Interviewer: The target is 5-carboxymethyl-2-hydroxymuconate Delta-isomerase from Pseudoalteromonas, possibly just one domain of it, and the binder is a nanobody.

Target sequence: MPHFILEHSANLPIETEALVSQVQQFACACGLFDPTSVKTRAVAFEHFQLGDGKQGFIHLQIHMMAGRTLEQKQMLTEGALKLLLAKVGEHFALSVHCYDLLSDIYRKN

Starting nanobody: QVQLVETGGGLVQAGGSLRLSCATSGFDFVILRAGWYRQAPGKERELVASINLVGGIEYADSVKGRFTISRDNAKNTISLEMNSLKPDDTAVYYCNIEVLLDGIENNWGQGTQVTVSS

Here is the predicted structure of the unmutated complex.
Amino acid sequence: MPHFILEHSANLPIETEALVSQVQQFACACGLFDPTSVKTRAVAFEHFQLGDGKQGFIHLQIHMMAGRTLEQKQMLTEGALKLLLAKVGEHFALSVHCYDLLSDIYRKN
Amino acid sequence: QVQLVETGGGLVQAGGSLRLSCATSGFDFVILRAGWYRQAPGKERELVASINLVGGIEYADSVKGRFTISRDNAKNTISLEMNSLKPDDTAVYYCNIEVLLDGIENNWGQGTQVTVSS
């Protein structure tokens, strides 16, 4: 039941809706999730500061049920990073991390 | 633009082996799925083997145990090791990659002939 959450600077060179769509398509096609359960969203930050002097940033959080292998998680986050780089380029600080959700404390309707 | 170059086809006797290779190039892109398909004369193109982004592999029943698909992301290549070849394996073999650009696009190689003589 994965959640893909884009946190980003408000100055992206791509429409945010298009980026959300790209991440949704990536998530649905990567081979780890039921496409009907994927939820993707974005929030823009008007005010930010970066230590490395990059133009802006995207940080993608992936929250997914525990049980995938380390190798699967590495391939997922590496693929997602490659997608982000292709869309906004190397002048943006880009990062992706995934997090295990524990089924005993996860609830949904 | 995505480019696919297939190598390794040819003529081989039954029981023999071949290794197909597909080199992908172009600008850097996300490959969601890569695979090999084949088409024999008078038949529909069929999946032989595929590997998805996270390493999940699918084989056609007719090739399980004889063929092995692999991927080398560092070299941008997809390989098909074909062992214990049979005359029924005779076909044109096509490399396919499913990439995410603006949407999901399928890209195909030109095909390489595999002929297995009895």

Where do they meet?

Designer: Mainly on the target's helical stretches around F26 and L83, where nonpolar side chains lie beside glutamines and lysines, and on the loop at its G31 and L32. Numbering runs sequentially along each chain, without an antibody scheme. Every structure and change in binding here is a computed prediction, not a measurement.

Interviewer: With the starting nanobody as the baseline, true or false: F29->D, V30->Q and L100->Y together would boost predicted affinity.

Designer: False; it drops sharply. In the baseline, the binder's V30 and L100 both rest against the target's F26 and L83, and its F29 backbone hydrogen-bonds to K82. The new design has no reliable pose. Adding polar groups over a nonpolar patch may be costly, but the replacements can't be judged separately.

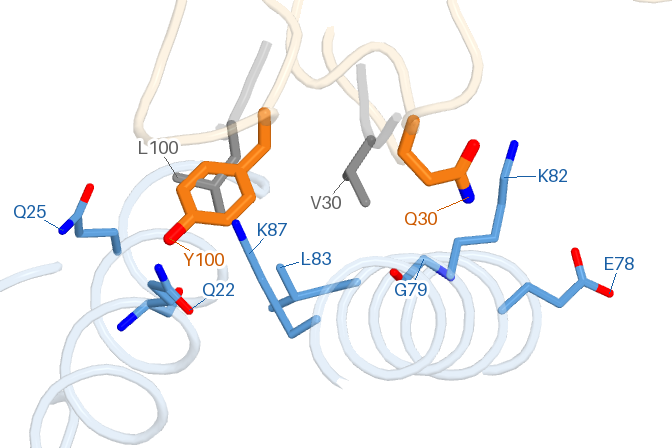
L100->Y and V30->Q near the target's Q25, K82 and L83, with old side chains gray, new ones orange and target residues blue. Only one of the repeated predictions is pictured each time, with dashes for its possible hydrogen bonds; the text follows the consensus of the predictions, so the two can differ.

Interviewer: What's the predicted binding outcome of D28->E?

Designer: No meaningful shift, so D28 stays. The aspartate lies against the target's K82, and the longer glutamate forms a salt bridge with it. Water competes for exposed charges, which may explain why the pairing adds nothing noticeable.

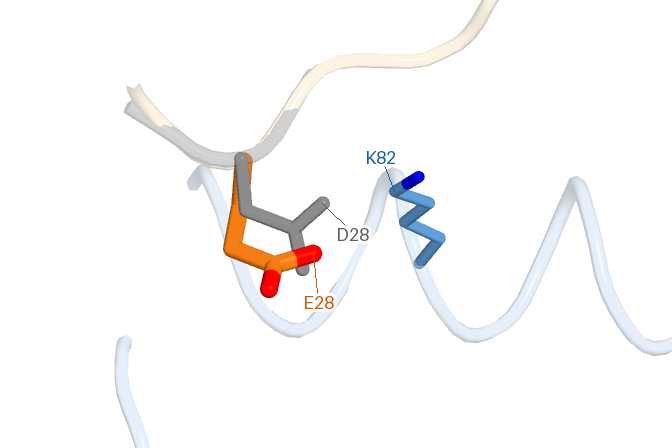
D28->E beside the target's K82.

Interviewer: Does L53->D with L101->I bring stronger predicted binding than the baseline?

Designer: No, it weakens greatly, and no dependable pose emerges. The binder's L53 had covered the target's F26 and C30, while its L101 backbone bonded to Q22 and K87. A charge against that nonpolar surface is my suspect, though the isoleucine could contribute.

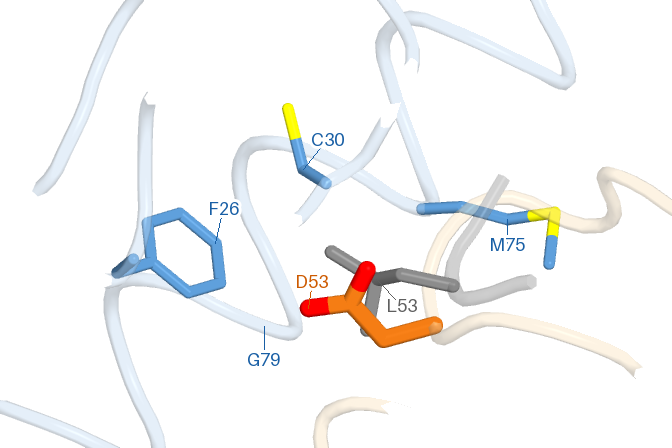
L53->D with the target's F26, C30, M75 and G79.

Interviewer: If the binder carried I104->P, would its modelled binding get stronger?

Designer: No, it would weaken. The isoleucine only grazes the target's Q25 and A29, and proline grazes just Q25. The binder's L100 also loses contact with the target's L83, suggesting that proline's constrained backbone disturbs the CDR3 loop.

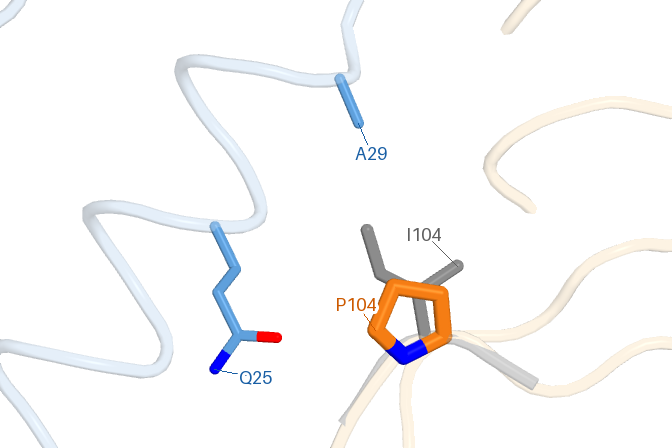
I104->P near the target's Q25 and A29.

Interviewer: Evaluate the effect of F29->G with G103->V on predicted affinity.

Designer: It increases, and this design becomes the baseline. Neither new residue does much directly: G29 gives up the backbone bond to the target's K82, and V103 merely brushes its Q25. Elsewhere, the binder's D28 settles against A86, D102 gains a salt bridge to K87, and the I104 backbone bonds to Q25, while L101 and D102 release Q22. I infer that the loops resettle, but can't credit either replacement alone.

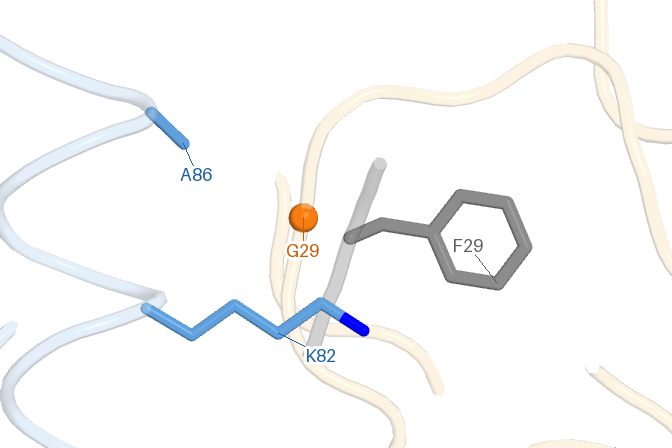
F29->G near the target's K82 and A86.

Interviewer: True or false: D102->I would raise the computed affinity.

Designer: False; it stays level, and D102 is kept. Isoleucine loses the salt bridge to the target's K87 but preserves the backbone hydrogen bond to its Q25. The charge therefore seems dispensable, at least with isoleucine in its place.

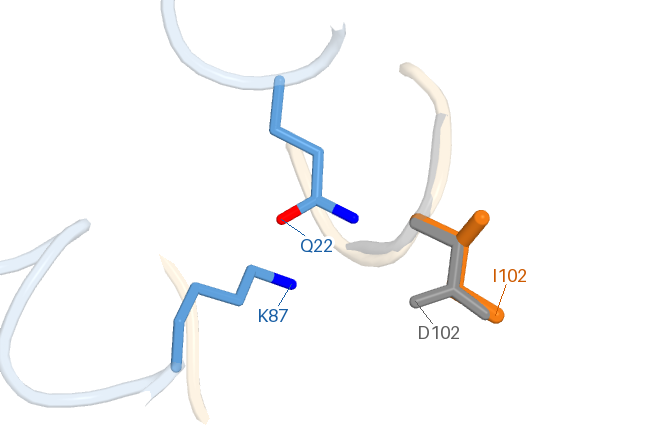
D102->I with the target's Q22 and K87.

Interviewer: What outcome is predicted for L32->M, L53->Y and G56->N together?

Designer: An improvement, and all three enter the baseline. The binder's M32 keeps leucine's contacts with the target's F26 and A29 and adds C30. Y53 still covers F26 and C30 but extends to M75 and G79, hydrogen-bonding to their backbone. Tyrosine suits such a spot, offering a ring for packing and a polar tip. N56 lightly touches the target's G31, where glycine had no steady contact. The binder's V54 also gains packing and a backbone bond with the target's C30, and its G29 bonds to K82. The credit belongs to the group.

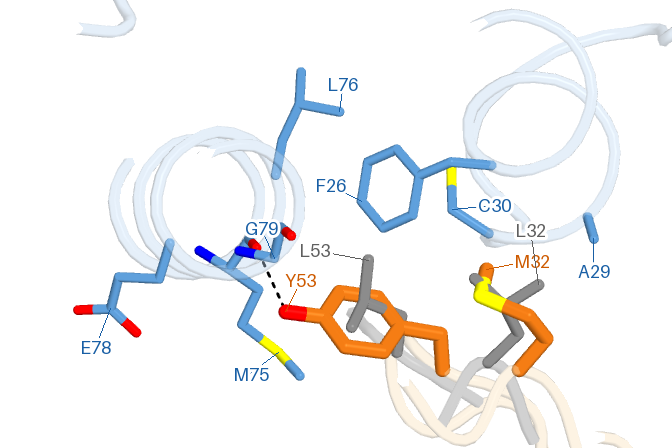
L53->Y and L32->M with the target's F26, A29, C30, M75 and G79.

Interviewer: Does V30->R give stronger computed binding than this baseline?

Designer: No, much weaker. Valine nestles against the target's F26, K82 and L83, whereas arginine keeps only K82. The binder's G29 loses its bond to K82, its Y53 leaves G79, and its L100 leaves L83. A long, positive side chain probably fits poorly in a small nonpolar space beside a lysine.

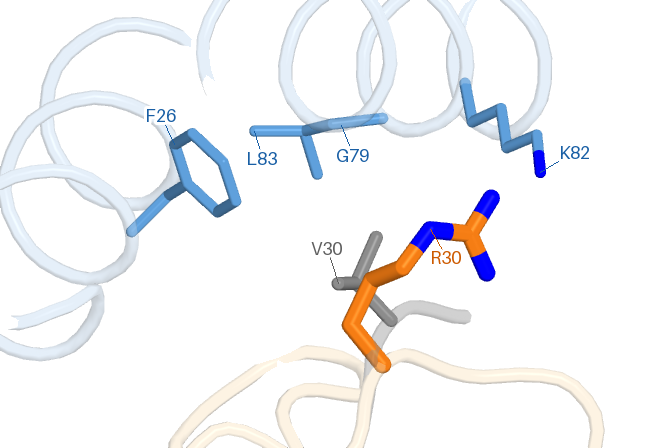
V30->R among the target's F26, G79, K82 and L83.

Interviewer: With Y53->T, would the binder be expected to hold more tightly?

Designer: No, far less tightly. Threonine still touches the target's F26 and C30, but the packing and hydrogen bonding at M75 and G79 disappear. The binder's V54 loses its hold on C30, and its G29 loses the K82 bond. Threonine has a hydroxyl too, so this lone replacement suggests that tyrosine's reach and ring are what matter.

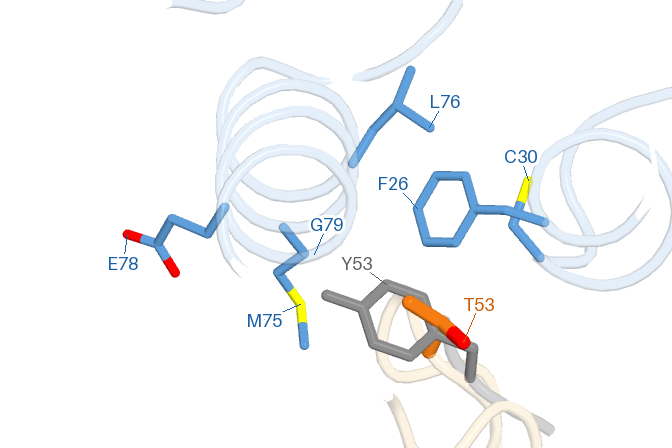
Y53->T with the target's F26, C30, M75 and G79.

Interviewer: Evaluate L101->F for its effect on modelled affinity.

Designer: Affinity is predicted to increase, so F101 joins the baseline. Leucine offers a backbone bond to the target's K87. Phenylalanine keeps it and also lies against A86 and K87, plausibly using the lysine's hydrocarbon stem as a packing surface. That apparently outweighs the binder's G29 losing its K82 bond and its V30 losing contact with F26.

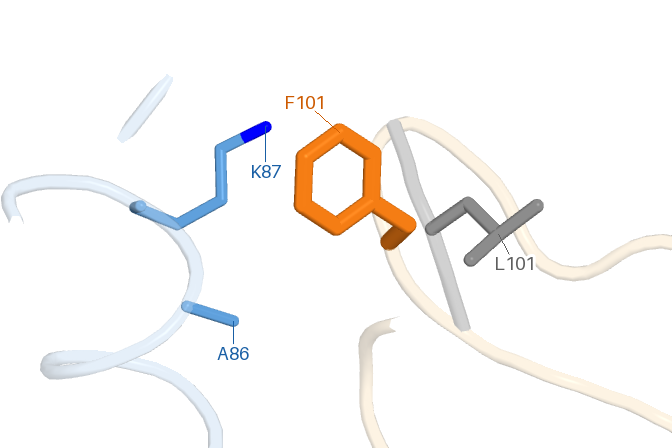
L101->F beside the target's A86 and K87.

Interviewer: True or false: G29->E, F101->L and D102->S together would boost predicted affinity.

Designer: False; it falls steeply. The binder's E29, like glycine, hardly touches the target's K82 and A86. L101 gives up the ring's packing, and S102 loses both the Q25 backbone bond and the K87 salt bridge. New contacts from the binder's V30 to F26 and V103 to Q25 don't compensate. Losing the phenylalanine probably explains part of the fall, though I can't apportion it.

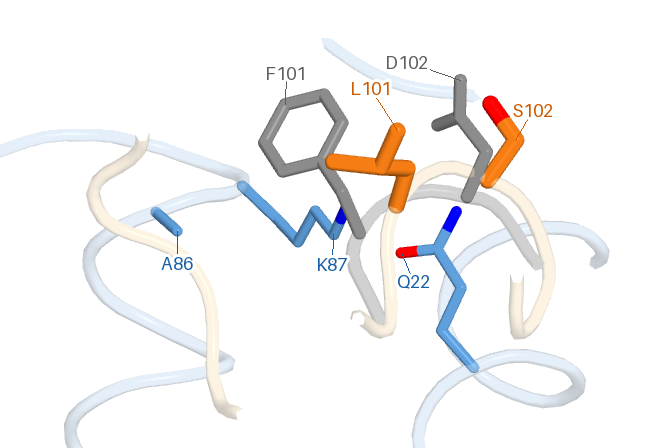
F101->L and D102->S with the target's Q22, A86 and K87.

Interviewer: What's the computed outcome of N52->A with F101->Y?

Designer: A reduction in binding. Alanine skims the target's C30 and G31 much as asparagine does, and tyrosine keeps phenylalanine's contacts with A86 and K87. The binder's V54 trades the target's G31 for Q72. These contacts don't really explain the loss, and either replacement could be responsible.

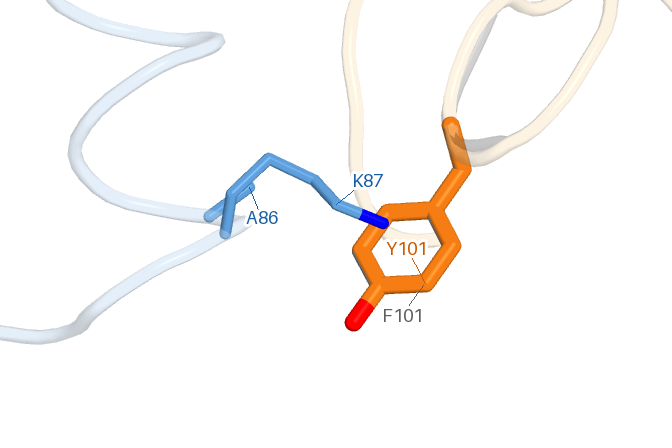
F101->Y beside the target's A86 and K87.

Interviewer: Does V54->R lead to stronger predicted binding than the baseline?

Designer: No, it weakens drastically, leaving no trustworthy pose. Valine sits against the target's C30, G31 and L32, with a backbone-to-backbone hydrogen bond to C30. Such a close approach may leave no room for a large, charged side chain.

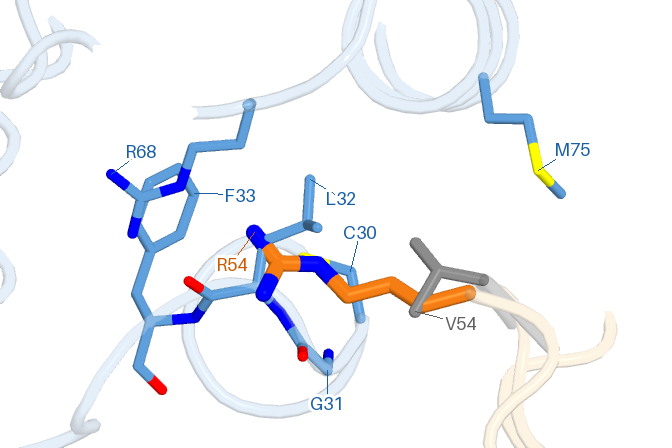
V54->R laid onto the earlier design's pose, with the target's C30, G31, L32, F33 and R68.

Interviewer: If the binder carried F101->N and I104->T, would its modelled binding strengthen?

Designer: No, it would weaken greatly. N101 hydrogen-bonds to the target's Q22 but abandons A86 and K87. T104 loses the backbone bond to Q25 and has no steady contact. The binder's D102 also lets go of Q25 and K87, and its V30 leaves L83. Together, these smaller polar residues seem to loosen CDR3's grip.

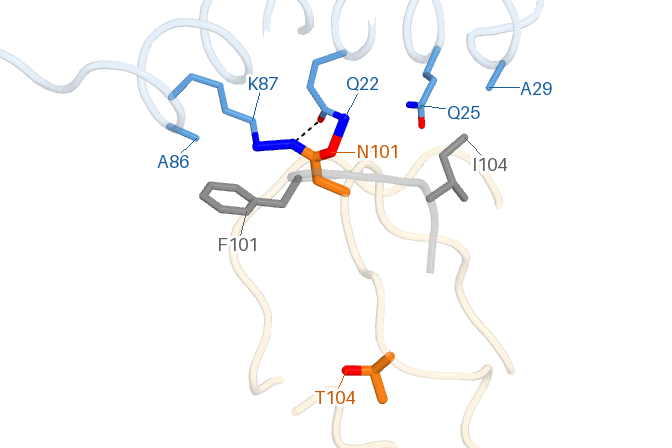
F101->N and I104->T with the target's Q22, Q25, A86 and K87.

Interviewer: Evaluate the predicted effect of G29->F, M32->Y and N52->Q together.

Designer: Affinity decreases sharply, and the pose becomes too uncertain to read. In the baseline, the binder's M32 fits against the target's F26, A29 and C30, while its G29 and N52 make only glancing contact. Each replacement adds bulk, so crowding is plausible, although the starting nanobody does accommodate F29.

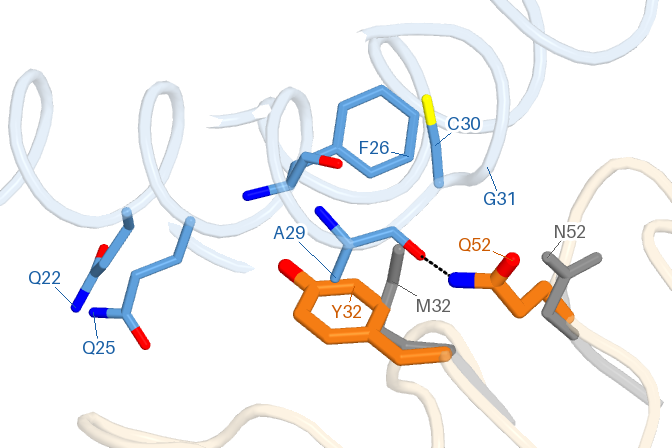
M32->Y and N52->Q near the target's F26, A29, C30 and G31.

Interviewer: True or false: M32->L with V103->G would raise modelled affinity.

Designer: False; it goes down. Both restore starting residues. Leucine keeps the target's F26 and A29 but misses C30, and glycine, like valine, just brushes Q25. The binder's D102 backbone bond moves from Q25 to Q22, its I104 loses Q25, and its V30 regains F26. Methionine's reach, valine's influence on loop shape, or both may be worth keeping.

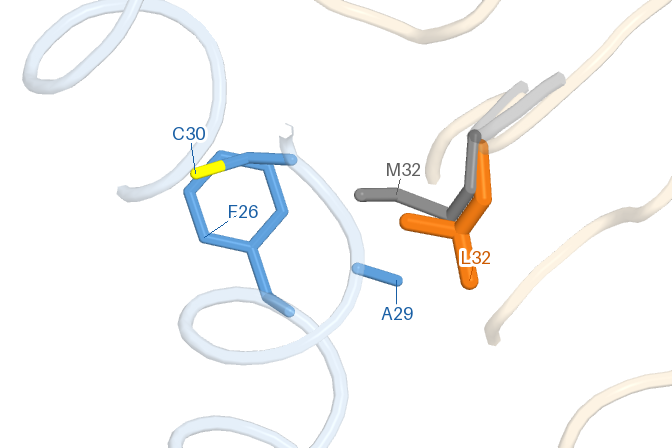
M32->L with the target's F26, A29 and C30.

Interviewer: What binding outcome is expected from V30->I, L100->F and V103->G?

Designer: A large reduction. The binder's I30 gains the target's F26 and G79 and keeps K82, but loses L83. F100 adds Q22 to leucine's contacts, and G103 stays peripheral. Although the binder's G29 regains its K82 bond, its Y53 leaves G79 and its V54 loses packing and bonding with the target's C30. The larger side chains may push CDR2 out of place, though the glycine could also matter.

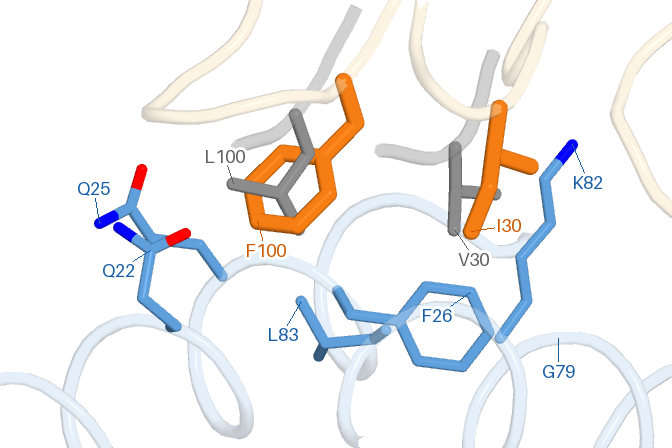
L100->F and V30->I with the target's Q22, F26, G79, K82 and L83.

Interviewer: Does V30->G with N52->D bring about stronger predicted binding than the baseline?

Designer: No, it is far weaker, with no credible pose. Glycine removes the side chain that lay against the target's K82 and L83, and aspartate puts a charge where asparagine skimmed its C30 and G31. Either could be damaging.

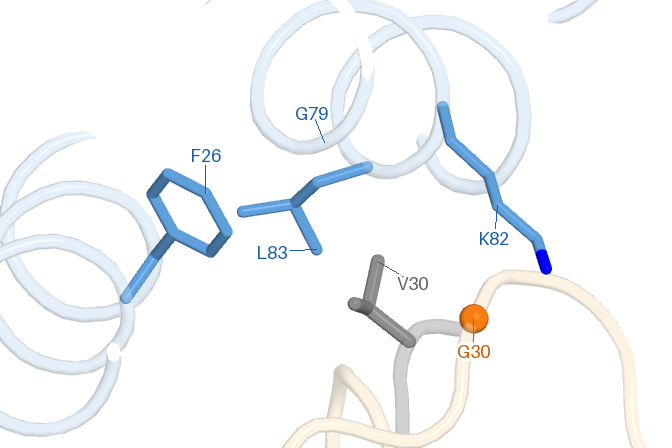
V30->G laid onto the earlier design's pose, with the target's F26, G79, K82 and L83.

Interviewer: Which design comes out best overall?

Designer: The one carrying F29->G, L32->M, L53->Y, G56->N, L101->F and G103->V. It is predicted to bind far better than the start, with a confidently modelled interface.

Final sequence: QVQLVETGGGLVQAGGSLRLSCATSGFDGVIMRAGWYRQAPGKERELVASINYVGNIEYADSVKGRFTISRDNAKNTISLEMNSLKPDDTAVYYCNIEVLFDVIENNWGQGTQVTVSS

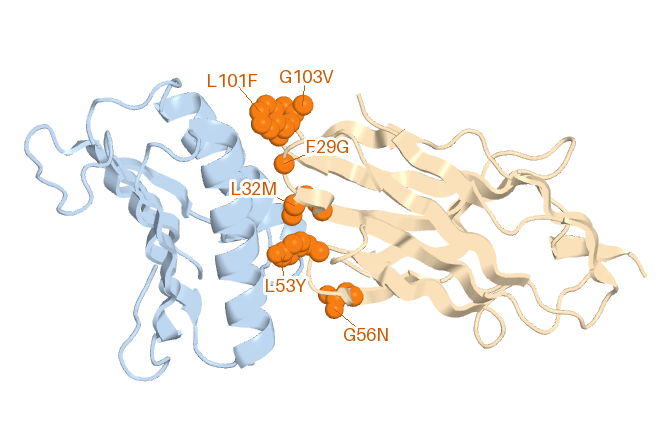
The whole final complex, target pale blue and binder pale orange, with side chains that differ from the start as orange spheres.

Interviewer: So what does this target want from a binder?

Designer: The predictions favor nonpolar cover for the target's F26 and L83 and their neighbors, supplied by a compact V30, a flexible M32 and L100 on the binder. The best single-replacement evidence supports tyrosine at binder position 53, reaching the target's M75 and G79, and phenylalanine at 101, against its A86 and K87.

They also favor close backbone contact: the binder's small V54 bonds to the target's C30, N56 to the G31 backbone, and the D102 and I104 backbones to Q25. The binder's G29 and V103 may help by shaping the loops, though neither is tested alone.

They disfavor arginine at binder positions 30 and 54, threonine at 53 and proline at 104. Every design altering V30 or N52 fares worse, though mostly alongside other replacements. Gaining a salt bridge at 28 or losing one at 102 makes little predicted difference, so shape and packing appear to matter more here than charge pairing.